User: The target is a lecithin retinol acyltransferase family protein from Aeromonas.

Target sequence: MPLLQPGDHLVSPRTGYQHHGLYLGDHQVIHYQGFSAGELSGQITITSLAEFCQEHDYHIQHHETRAYNREDSMDRAYSRLGETHYSTLFNNCEHFVLWCIVSPPM

Starting nanobody, numbered sequentially along the chain: QLQLVESGGGLVQAGGSLRLSCTASGSAFFYGWFRQGPGKEREFVASIGLYGDDEYYADSVKGRFTISRDNAKNTLYLQMNSLKSEDTAVYYCAAPEGDPYAPVEDHWGKGTRVTVSS

The two are predicted to dock like this:
Amino acid sequence: MPLLQPGDHLVSPRTGYQHHGLYLGDHQVIHYQGFSAGELSGQITITSLAEFCQEHDYHIQHHETRAYNREDSMDRAYSRLGETHYSTLFNNCEHFVLWCIVSPPM
Amino acid sequence: QLQLVESGGGLVQAGGSLRLSCTASGSAFFYGWFRQGPGKEREFVASIGLYGDDEYYADSVKGRFTISRDNAKNTLYLQMNSLKSEDTAVYYCAAPEGDPYAPVEDHWGKGTRVTVSS
Repeated sequence: MPLLQPGDHLVSPRTGYQHHGLYLGDHQVIHYQGFSAGELSGQITITSLAEFCQEHDYHIQHHETRAYNREDSMDRAYSRLGETHYSTLFNNCEHFVLWCIVSPPM
Repeated sequence: QLQLVESGGGLVQAGGSLRLSCTASGSAFFYGWFRQGPGKEREFVASIGLYGDDEYYADSVKGRFTISRDNAKNTLYLQMNSLKSEDTAVYYCAAPEGDPYAPVEDHWGKGTRVTVSS
């Protein structure tokens, strides 16, 4: 069984979508939270792994190529703590984690 | 400066099929299909994530439409089966700016028209 490592990209299912976060170690996850029915805004926050999962399973999304190593990805995540995304058309929690790990598309 | 160009629209009889394509000038984390029918507001149809495993569909098209992407070609597809007259619309391809914190609006194509006749 693979162990969680800081900088892992976590994915946890929900009804009608998947929730994404970046594992920080020590049972903490940084993620875009607050997206719910009737709410169109949210923010980057740190919660426990248990709160991230909300009684659902999770898996690790593997990246064959990272633009930012684990430490750099976590630094990028921390730099946005408390912020909200500009666009709301797409999955903001996945967008945040991809931005931390992968080069932005040109 | 991401450019999106849709193609594959046309006239088709109810019950028929069409495949729409959207070619992007560069890579995108996400793509979505949206449509605007006569006298209606633009509505979400389907979206797909980077790895093709985060597919989402509007209830009105579930089981009939399939979204897919070919990352090597920067191309998004929408396979539309069992078409109904209410599927008549201009279909738009969209993608977000790569940096979610940049104050830049999402990118949209010009649209491709689909007409479903009875």

Model: All structures and binding outcomes discussed here are computed predictions, not measurements.

User: The first candidate is P96N. The binder's Pro96 rests against target Phe90 and His95. What happens?

Model: This substitution is expected to reduce affinity, so the starting design remains the incumbent. No reliable bound arrangement emerges, but polar asparagine is plausibly a poorer partner for those rings than compact, rigid proline.

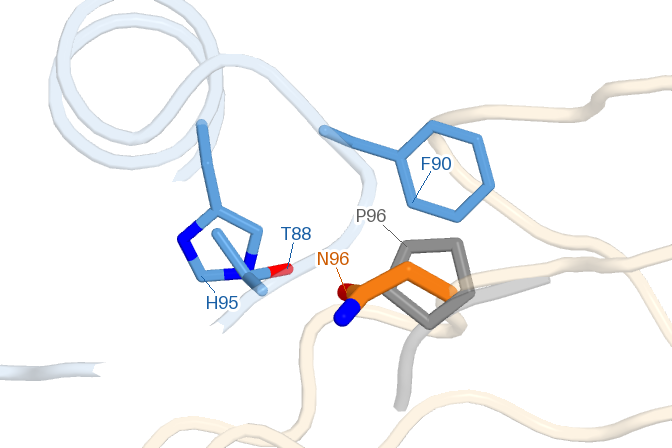
P96N near target Phe90 and His95, with the old side chain gray, the new one orange and target residues blue. Only one of the repeated predictions is pictured each time, with dashes for its possible hydrogen bonds; the text goes by what most predictions agree on, which may be fewer bonds.

User: What about Y31H+L50I? The binder's Tyr31 grazes target Phe90, and its Leu50 lies against target Leu98.

Model: The pair is disfavored by the calculation. Its placement on the target is uncertain, so contacts cannot tell us whether the smaller ring or the altered branching matters more.

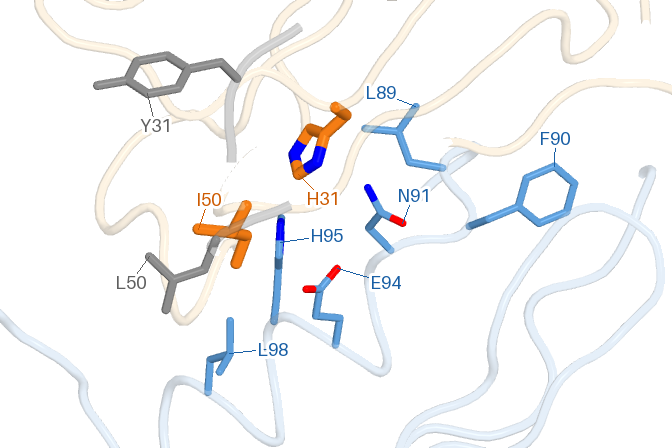
Y31H+L50I with target residues including Phe90, His95 and Leu98.

User: G49A+E105S changes two binder residues with no stable target contact. Does that matter?

Model: This candidate is predicted to bind much more weakly, and it has no dependable pose. The original contacts do not explain the loss, though an indirect effect on loop shape is possible.

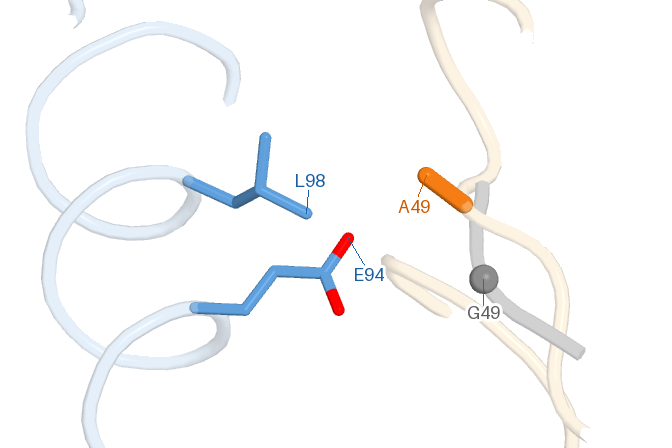
G49A with target Glu94 and Leu98.

User: Consider S27Y+Y101F. Binder Ser27 only brushes target Pro105 and Met106, while binder Tyr101 sits against target Arg80 and Trp99.

Model: Together they are predicted to boost binding, and this candidate becomes the incumbent. Tyr27 hydrogen-bonds to the backbone of target Ser103 and leans on Pro105. Phe101 keeps target Arg80 and Trp99 and adds Ile44, Glu83 and Phe96. Losing the hydroxyl may let the ring settle into a partly hydrophobic pocket, but either substitution could supply the gain.

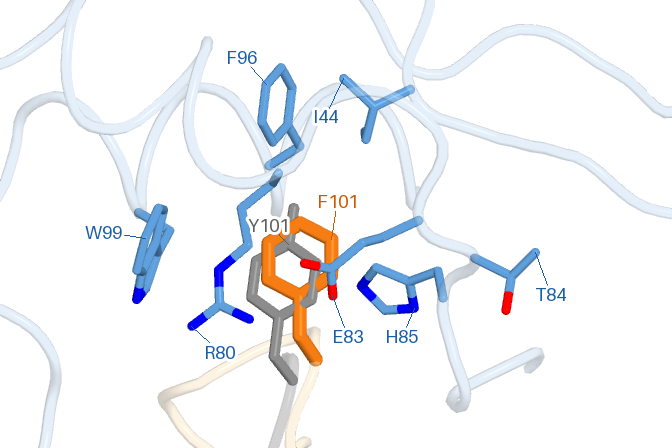
Y101F among target Ile44, Arg80, Glu83, Phe96 and Trp99.

User: How does D54S+P100G fare? Binder Asp54 is near the like-charged target Glu94, and binder Pro100 contacts target His85, His95 and Trp99.

Model: It is expected to reduce affinity sharply, and no trustworthy complex is obtained. Serine removes a likely repulsion, while glycine removes a ring and loosens the backbone. Their effects cannot be separated here.

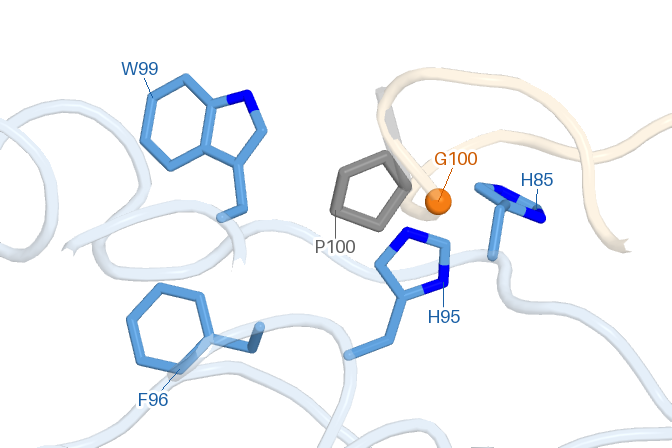
P100G beside target His85, His95 and Trp99.

User: Next is F29I+Y56L. Binder Phe29 touches target His95, Leu98, Trp99, Val102 and Pro105. Binder Tyr56 meets target Tyr17 and hydrogen-bonds to the Gln18 backbone.

Model: The candidate is predicted to bind more weakly. Ile29 retains only target Leu98, and Leu56 just skims target Gly16. Binder Tyr27 also loses its hydrogen bond and packing, and binder Phe30 parts from target Leu98. The smaller side chains probably cover less surface than the aromatic rings, though each one's share of the loss is unknown.

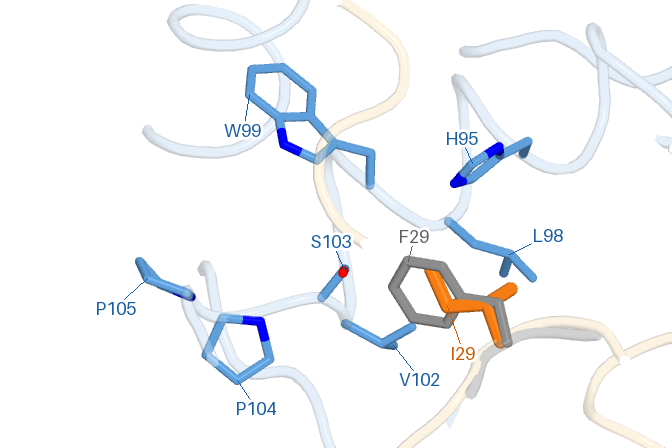
F29I with target His95, Leu98, Trp99, Val102 and Pro105.

User: And Y27S+G98L? Binder Tyr27 engages target Pro105 and the Ser103 backbone, while binder Gly98 uses its backbone to hydrogen-bond with target His95.

Model: The calculation favors this pair, making it the incumbent, with Phe101 retained. The restored Ser27 touches target Pro104 and hydrogen-bonds to the Pro105 backbone. Binder Leu98 keeps the bond to His95 and also reaches Pro104. Elsewhere, binder Leu50 gains target Pro104 and binder Asn71 gains target Pro105, which binder Phe29 gives up. Added nonpolar packing around these prolines may help, but neither substitution is isolated.

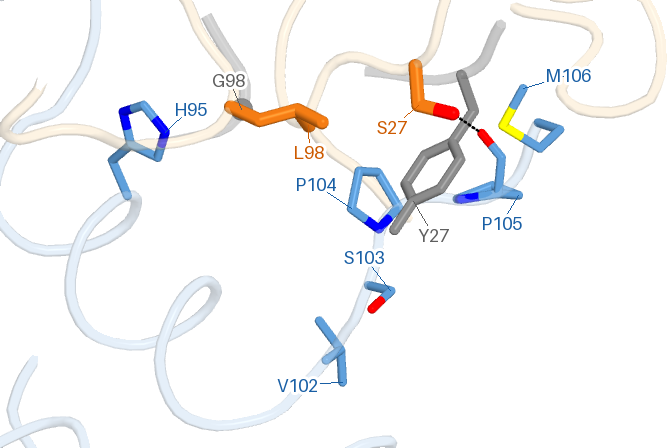
Y27S+G98L near target His95, Pro104 and Pro105.

User: What does L98G+F101G do? Binder Leu98 has those contacts with His95 and Pro104, and binder Phe101 nestles among target Ile44, Arg80, Glu83 and Phe96.

Model: It is predicted to diminish binding greatly. No reliable pose remains to inspect. Removing two large hydrophobic side chains presumably sacrifices packing and makes the loop more flexible.

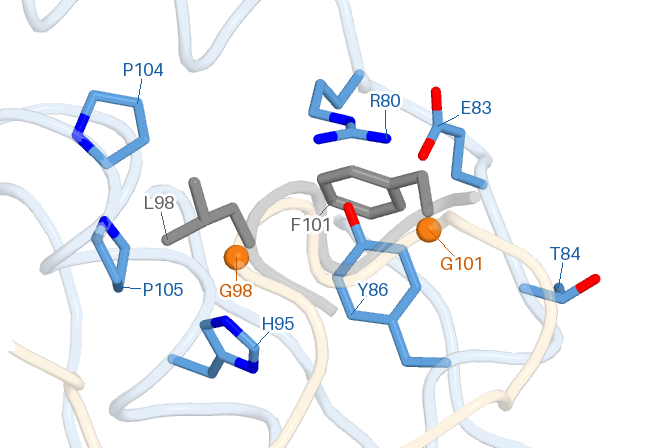
L98G+F101G with target Arg80, Glu83, His95 and Pro104.

User: Take P96T+E97K. Binder Pro96 lies against target Phe90 and His95, and the backbone of binder Glu97 hydrogen-bonds to that histidine.

Model: This pair is strongly disfavored by the calculation, and its binding geometry is unresolved. As with P96N, losing the proline ring may hurt, although the accompanying charge reversal could contribute too.

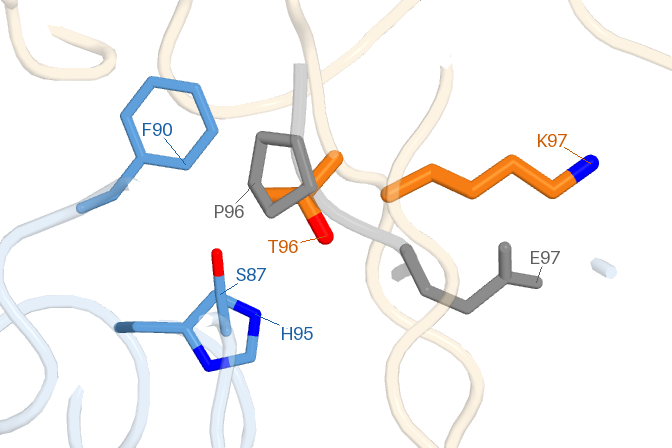
P96T+E97K beside target Ser87, Phe90 and His95.

User: What about P100G alone? In the incumbent, Pro100 touches target His85, His95 and Trp99.

Model: Predicted binding is essentially unchanged, so the incumbent keeps its proline. Gly100 makes only glancing contact with target His85, Tyr86 and His95. The binder loses Ser27's hydrogen bond to target Pro105 and Asp99's salt bridge to target Arg80, but its Ala28 and Tyr31 gain hydrogen bonds to the backbone of target Met106, perhaps compensating. The earlier D54S+P100G loss therefore cannot simply be assigned to glycine, although the incumbent has changed since then.

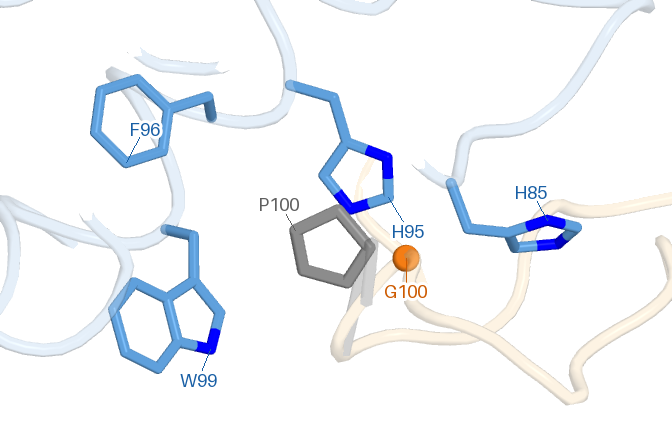
P100G with target His85, His95, Phe96 and Trp99.

User: How about D54K? Binder Asp54 still sits close to the negatively charged target Glu94.

Model: D54K is expected to enhance affinity and joins the incumbent. Lys54 hydrogen-bonds to target Gln61. Relief of repulsion may contribute, but serine also removes the charge and belongs to a strongly disfavored pair, so lysine's reach and positive charge may be important.

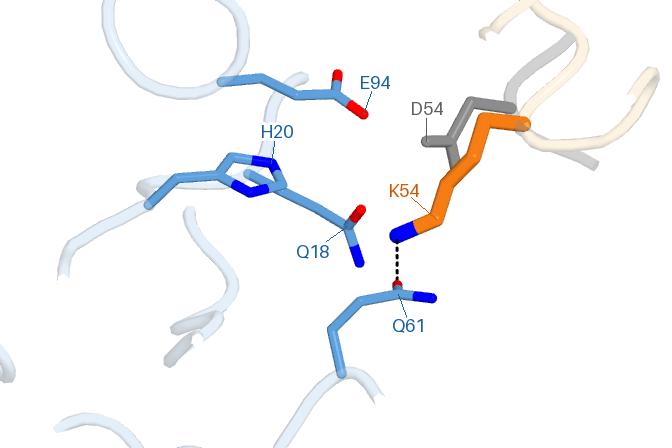
D54K near target Gln61 and Glu94.

User: Now F30Y+F101H. Binder Phe30 contacts target Phe90, Glu94, His95 and Leu98, while binder Phe101 contacts target Ile44, Arg80, Glu83, Thr84 and Phe96.

Model: This candidate is predicted to bind far more weakly. Tyr30 keeps its neighbors and adds hydrogen bonds to target Glu94 and the His95 backbone, but His101 makes no lasting contact. Binder Glu97 and Leu98 lose their backbone bonds to target His95, and binder Asp99 loses its salt bridge. The new hydrogen bonds apparently cannot offset the disrupted loop, though neither substitution is assessed alone.

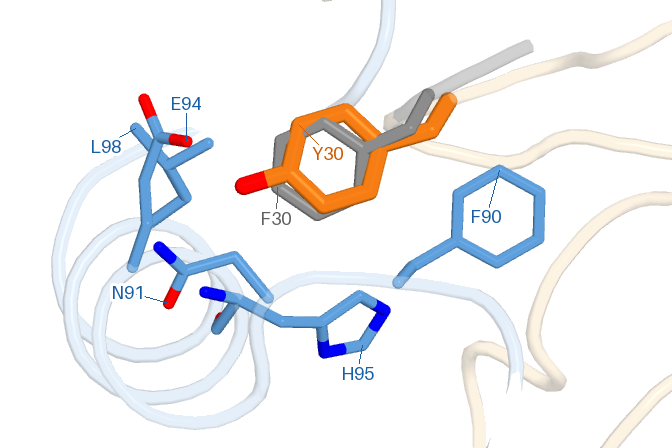
F30Y among target Phe90, Glu94, His95 and Leu98.

User: What happens with P96Y, at the binder proline that meets target Phe90 and His95?

Model: Tyrosine is expected to reduce affinity substantially, with no credible bound pose. Every candidate replacing Pro96 has been disfavored, suggesting that its compact shape or backbone constraint suits this site.

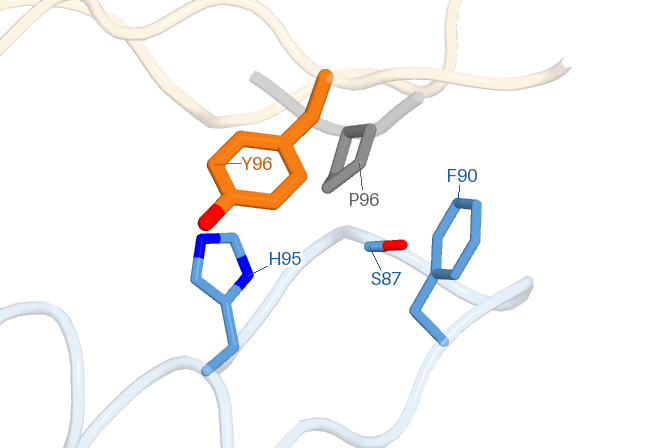
P96Y laid onto the incumbent's pose, with target Ser87, Phe90 and His95.

User: In A28V+Y31F, both original binder residues make only faint contact, Ala28 with target Pro104 and Tyr31 with target Phe90. What is the prediction?

Model: The calculation heavily disfavors it. Val28 has no persistent target contact, and Phe31 still only grazes Phe90. These small differences do not account for so large a loss.

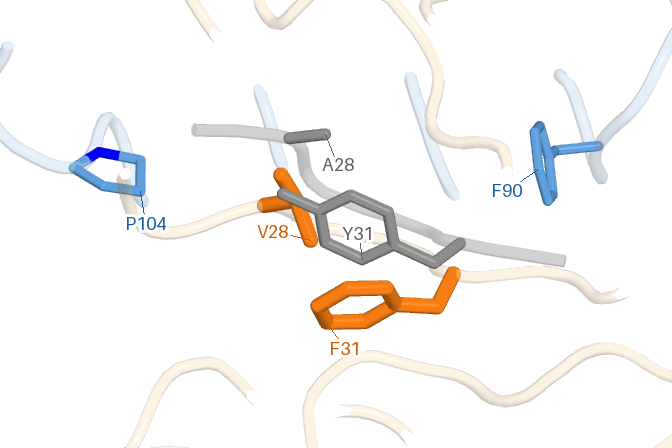
A28V+Y31F with target Phe90 and Pro104.

User: And G26D? Binder Gly26 lightly brushes target Met106.

Model: This substitution is predicted to diminish binding. Asp26 finds no stable partner on the target. The contacts explain little, though the loop may benefit from glycine's backbone freedom.

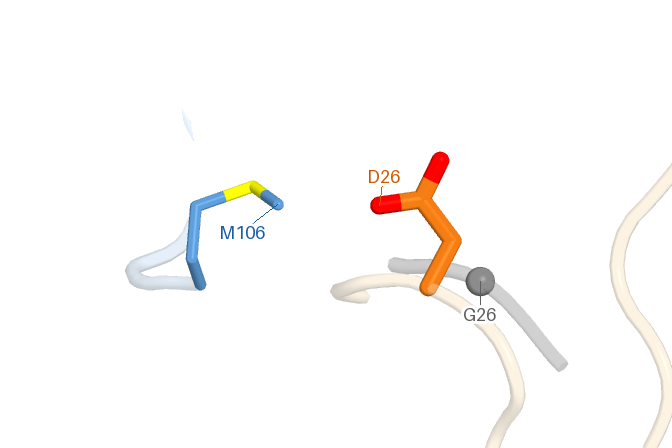
G26D with target Met106.

User: Consider D99P+P100G. Binder Asp99 forms a salt bridge with target Arg80, and binder Pro100 rests on target His95 and Trp99.

Model: Much weaker binding is predicted, and the candidate cannot be placed with confidence. Since P100G alone is about neutral in an earlier incumbent, suspicion falls on D99P or the combination. Proline cannot form the salt bridge and may reshape the loop.

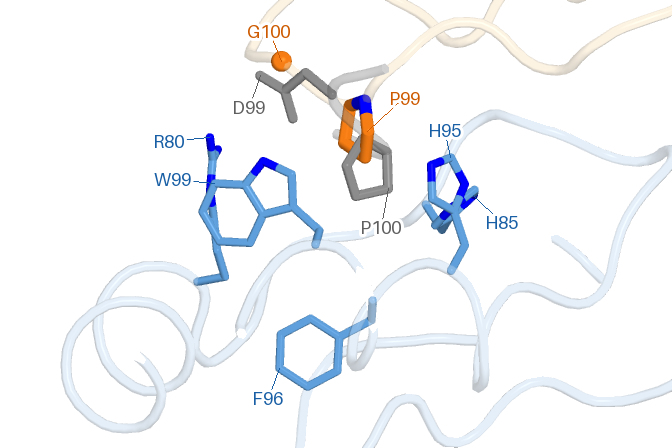
D99P+P100G laid onto the incumbent's pose, with target Arg80, His95 and Trp99.

User: How does F30W compare? Binder Phe30 sits among target Phe90, Glu94, His95 and Leu98.

Model: It is disfavored by the calculation. Trp30 keeps the same partners, but binder Ser27 loses its packing against target Pro104. The larger ring may nudge the loop aside without gaining anything in return.

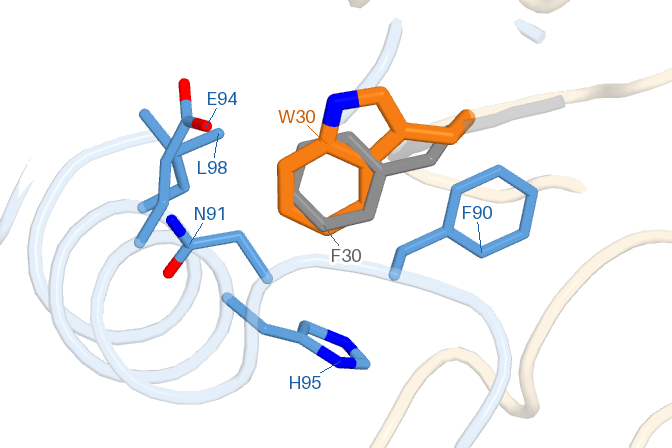
F30W beside target Phe90, Glu94, His95 and Leu98.

User: What about A94L+A102I? Binder Ala94 just reaches target Leu89 and Phe90, and binder Ala102 skims target Tyr86.

Model: The pair is expected to reduce affinity markedly. With no dependable complex, the cause is uncertain, but one or both larger side chains may crowd the interface or distort the binder's loop.

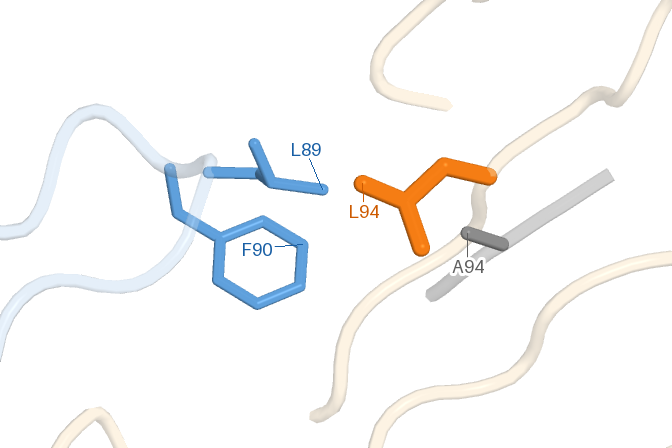
A94L near target Leu89 and Phe90.

User: What does D99S do to the binder, whose Asp99 pairs with target Arg80?

Model: It is predicted to diminish binding severely. Ser99 holds no steady contact. Binder Leu50 loses target Pro104, and binder Lys54 and Leu98 lose their hydrogen bonds to target Gln61 and His95, respectively. New packing of binder Phe29 on target Ser103 and binder Asp106 on target Phe90 does not make up for this. The salt bridge probably helps position the binder, although P100G suggests that its loss can sometimes be offset.

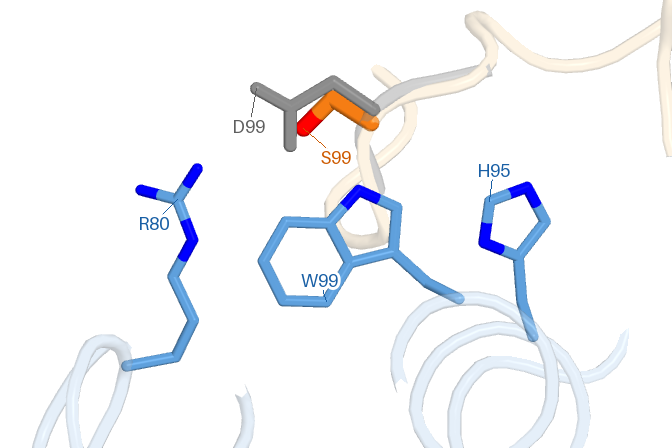
D99S with target Arg80, His95 and Trp99.

User: Which design is best overall?

Model: It is the incumbent carrying D54K+G98L+Y101F, with position 27 back at serine. It is predicted to bind far more tightly than the start, with moderate confidence in the modelled interface.

Final sequence: QLQLVESGGGLVQAGGSLRLSCTASGSAFFYGWFRQGPGKEREFVASIGLYGDKEYYADSVKGRFTISRDNAKNTLYLQMNSLKSEDTAVYYCAAPELDPFAPVEDHWGKGTRVTVSS

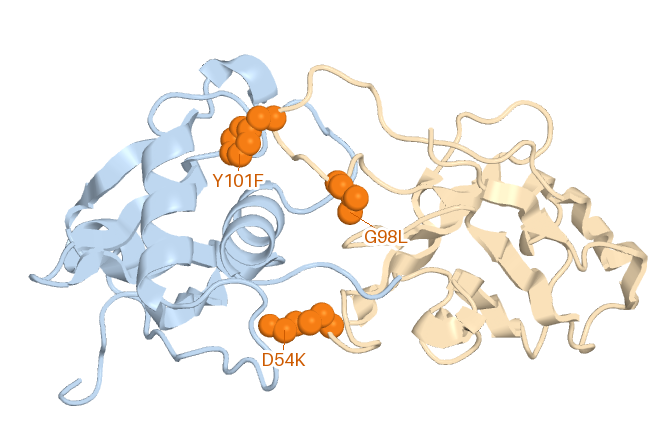
The whole final complex, with the target pale blue, the binder pale orange and the side chains from D54K+G98L+Y101F as orange spheres.

User: What does this target want from a binder?

Model: The predictions favor nonpolar packing around the target helix that carries His95, Leu98 and Trp99, supplied by the binder's aromatic Phe29 and Phe30 and compact Pro96. They also favor designs with binder Phe101 near target Ile44 and Phe96, and binder Leu98 against target Pro104, though both arrive in paired substitutions.

The preferred polar contacts come from an aspartate at binder position 99, facing target Arg80, and a lysine at 54, reaching target Gln61. Backbone hydrogen bonds from binder positions 97 and 98 to target His95 accompany them, while position 100 can tolerate glycine in at least one setting.

The predictions argue against replacing the binder's Pro96 or Asp99, enlarging its Phe30 to tryptophan, or placing aspartate at 26 or 54. Pairs that put glycine or histidine at 101, or add bulk at 94 and 102, are also disfavored. Even binder positions with little target contact call for caution, since several candidates that change only those lose much of their predicted affinity.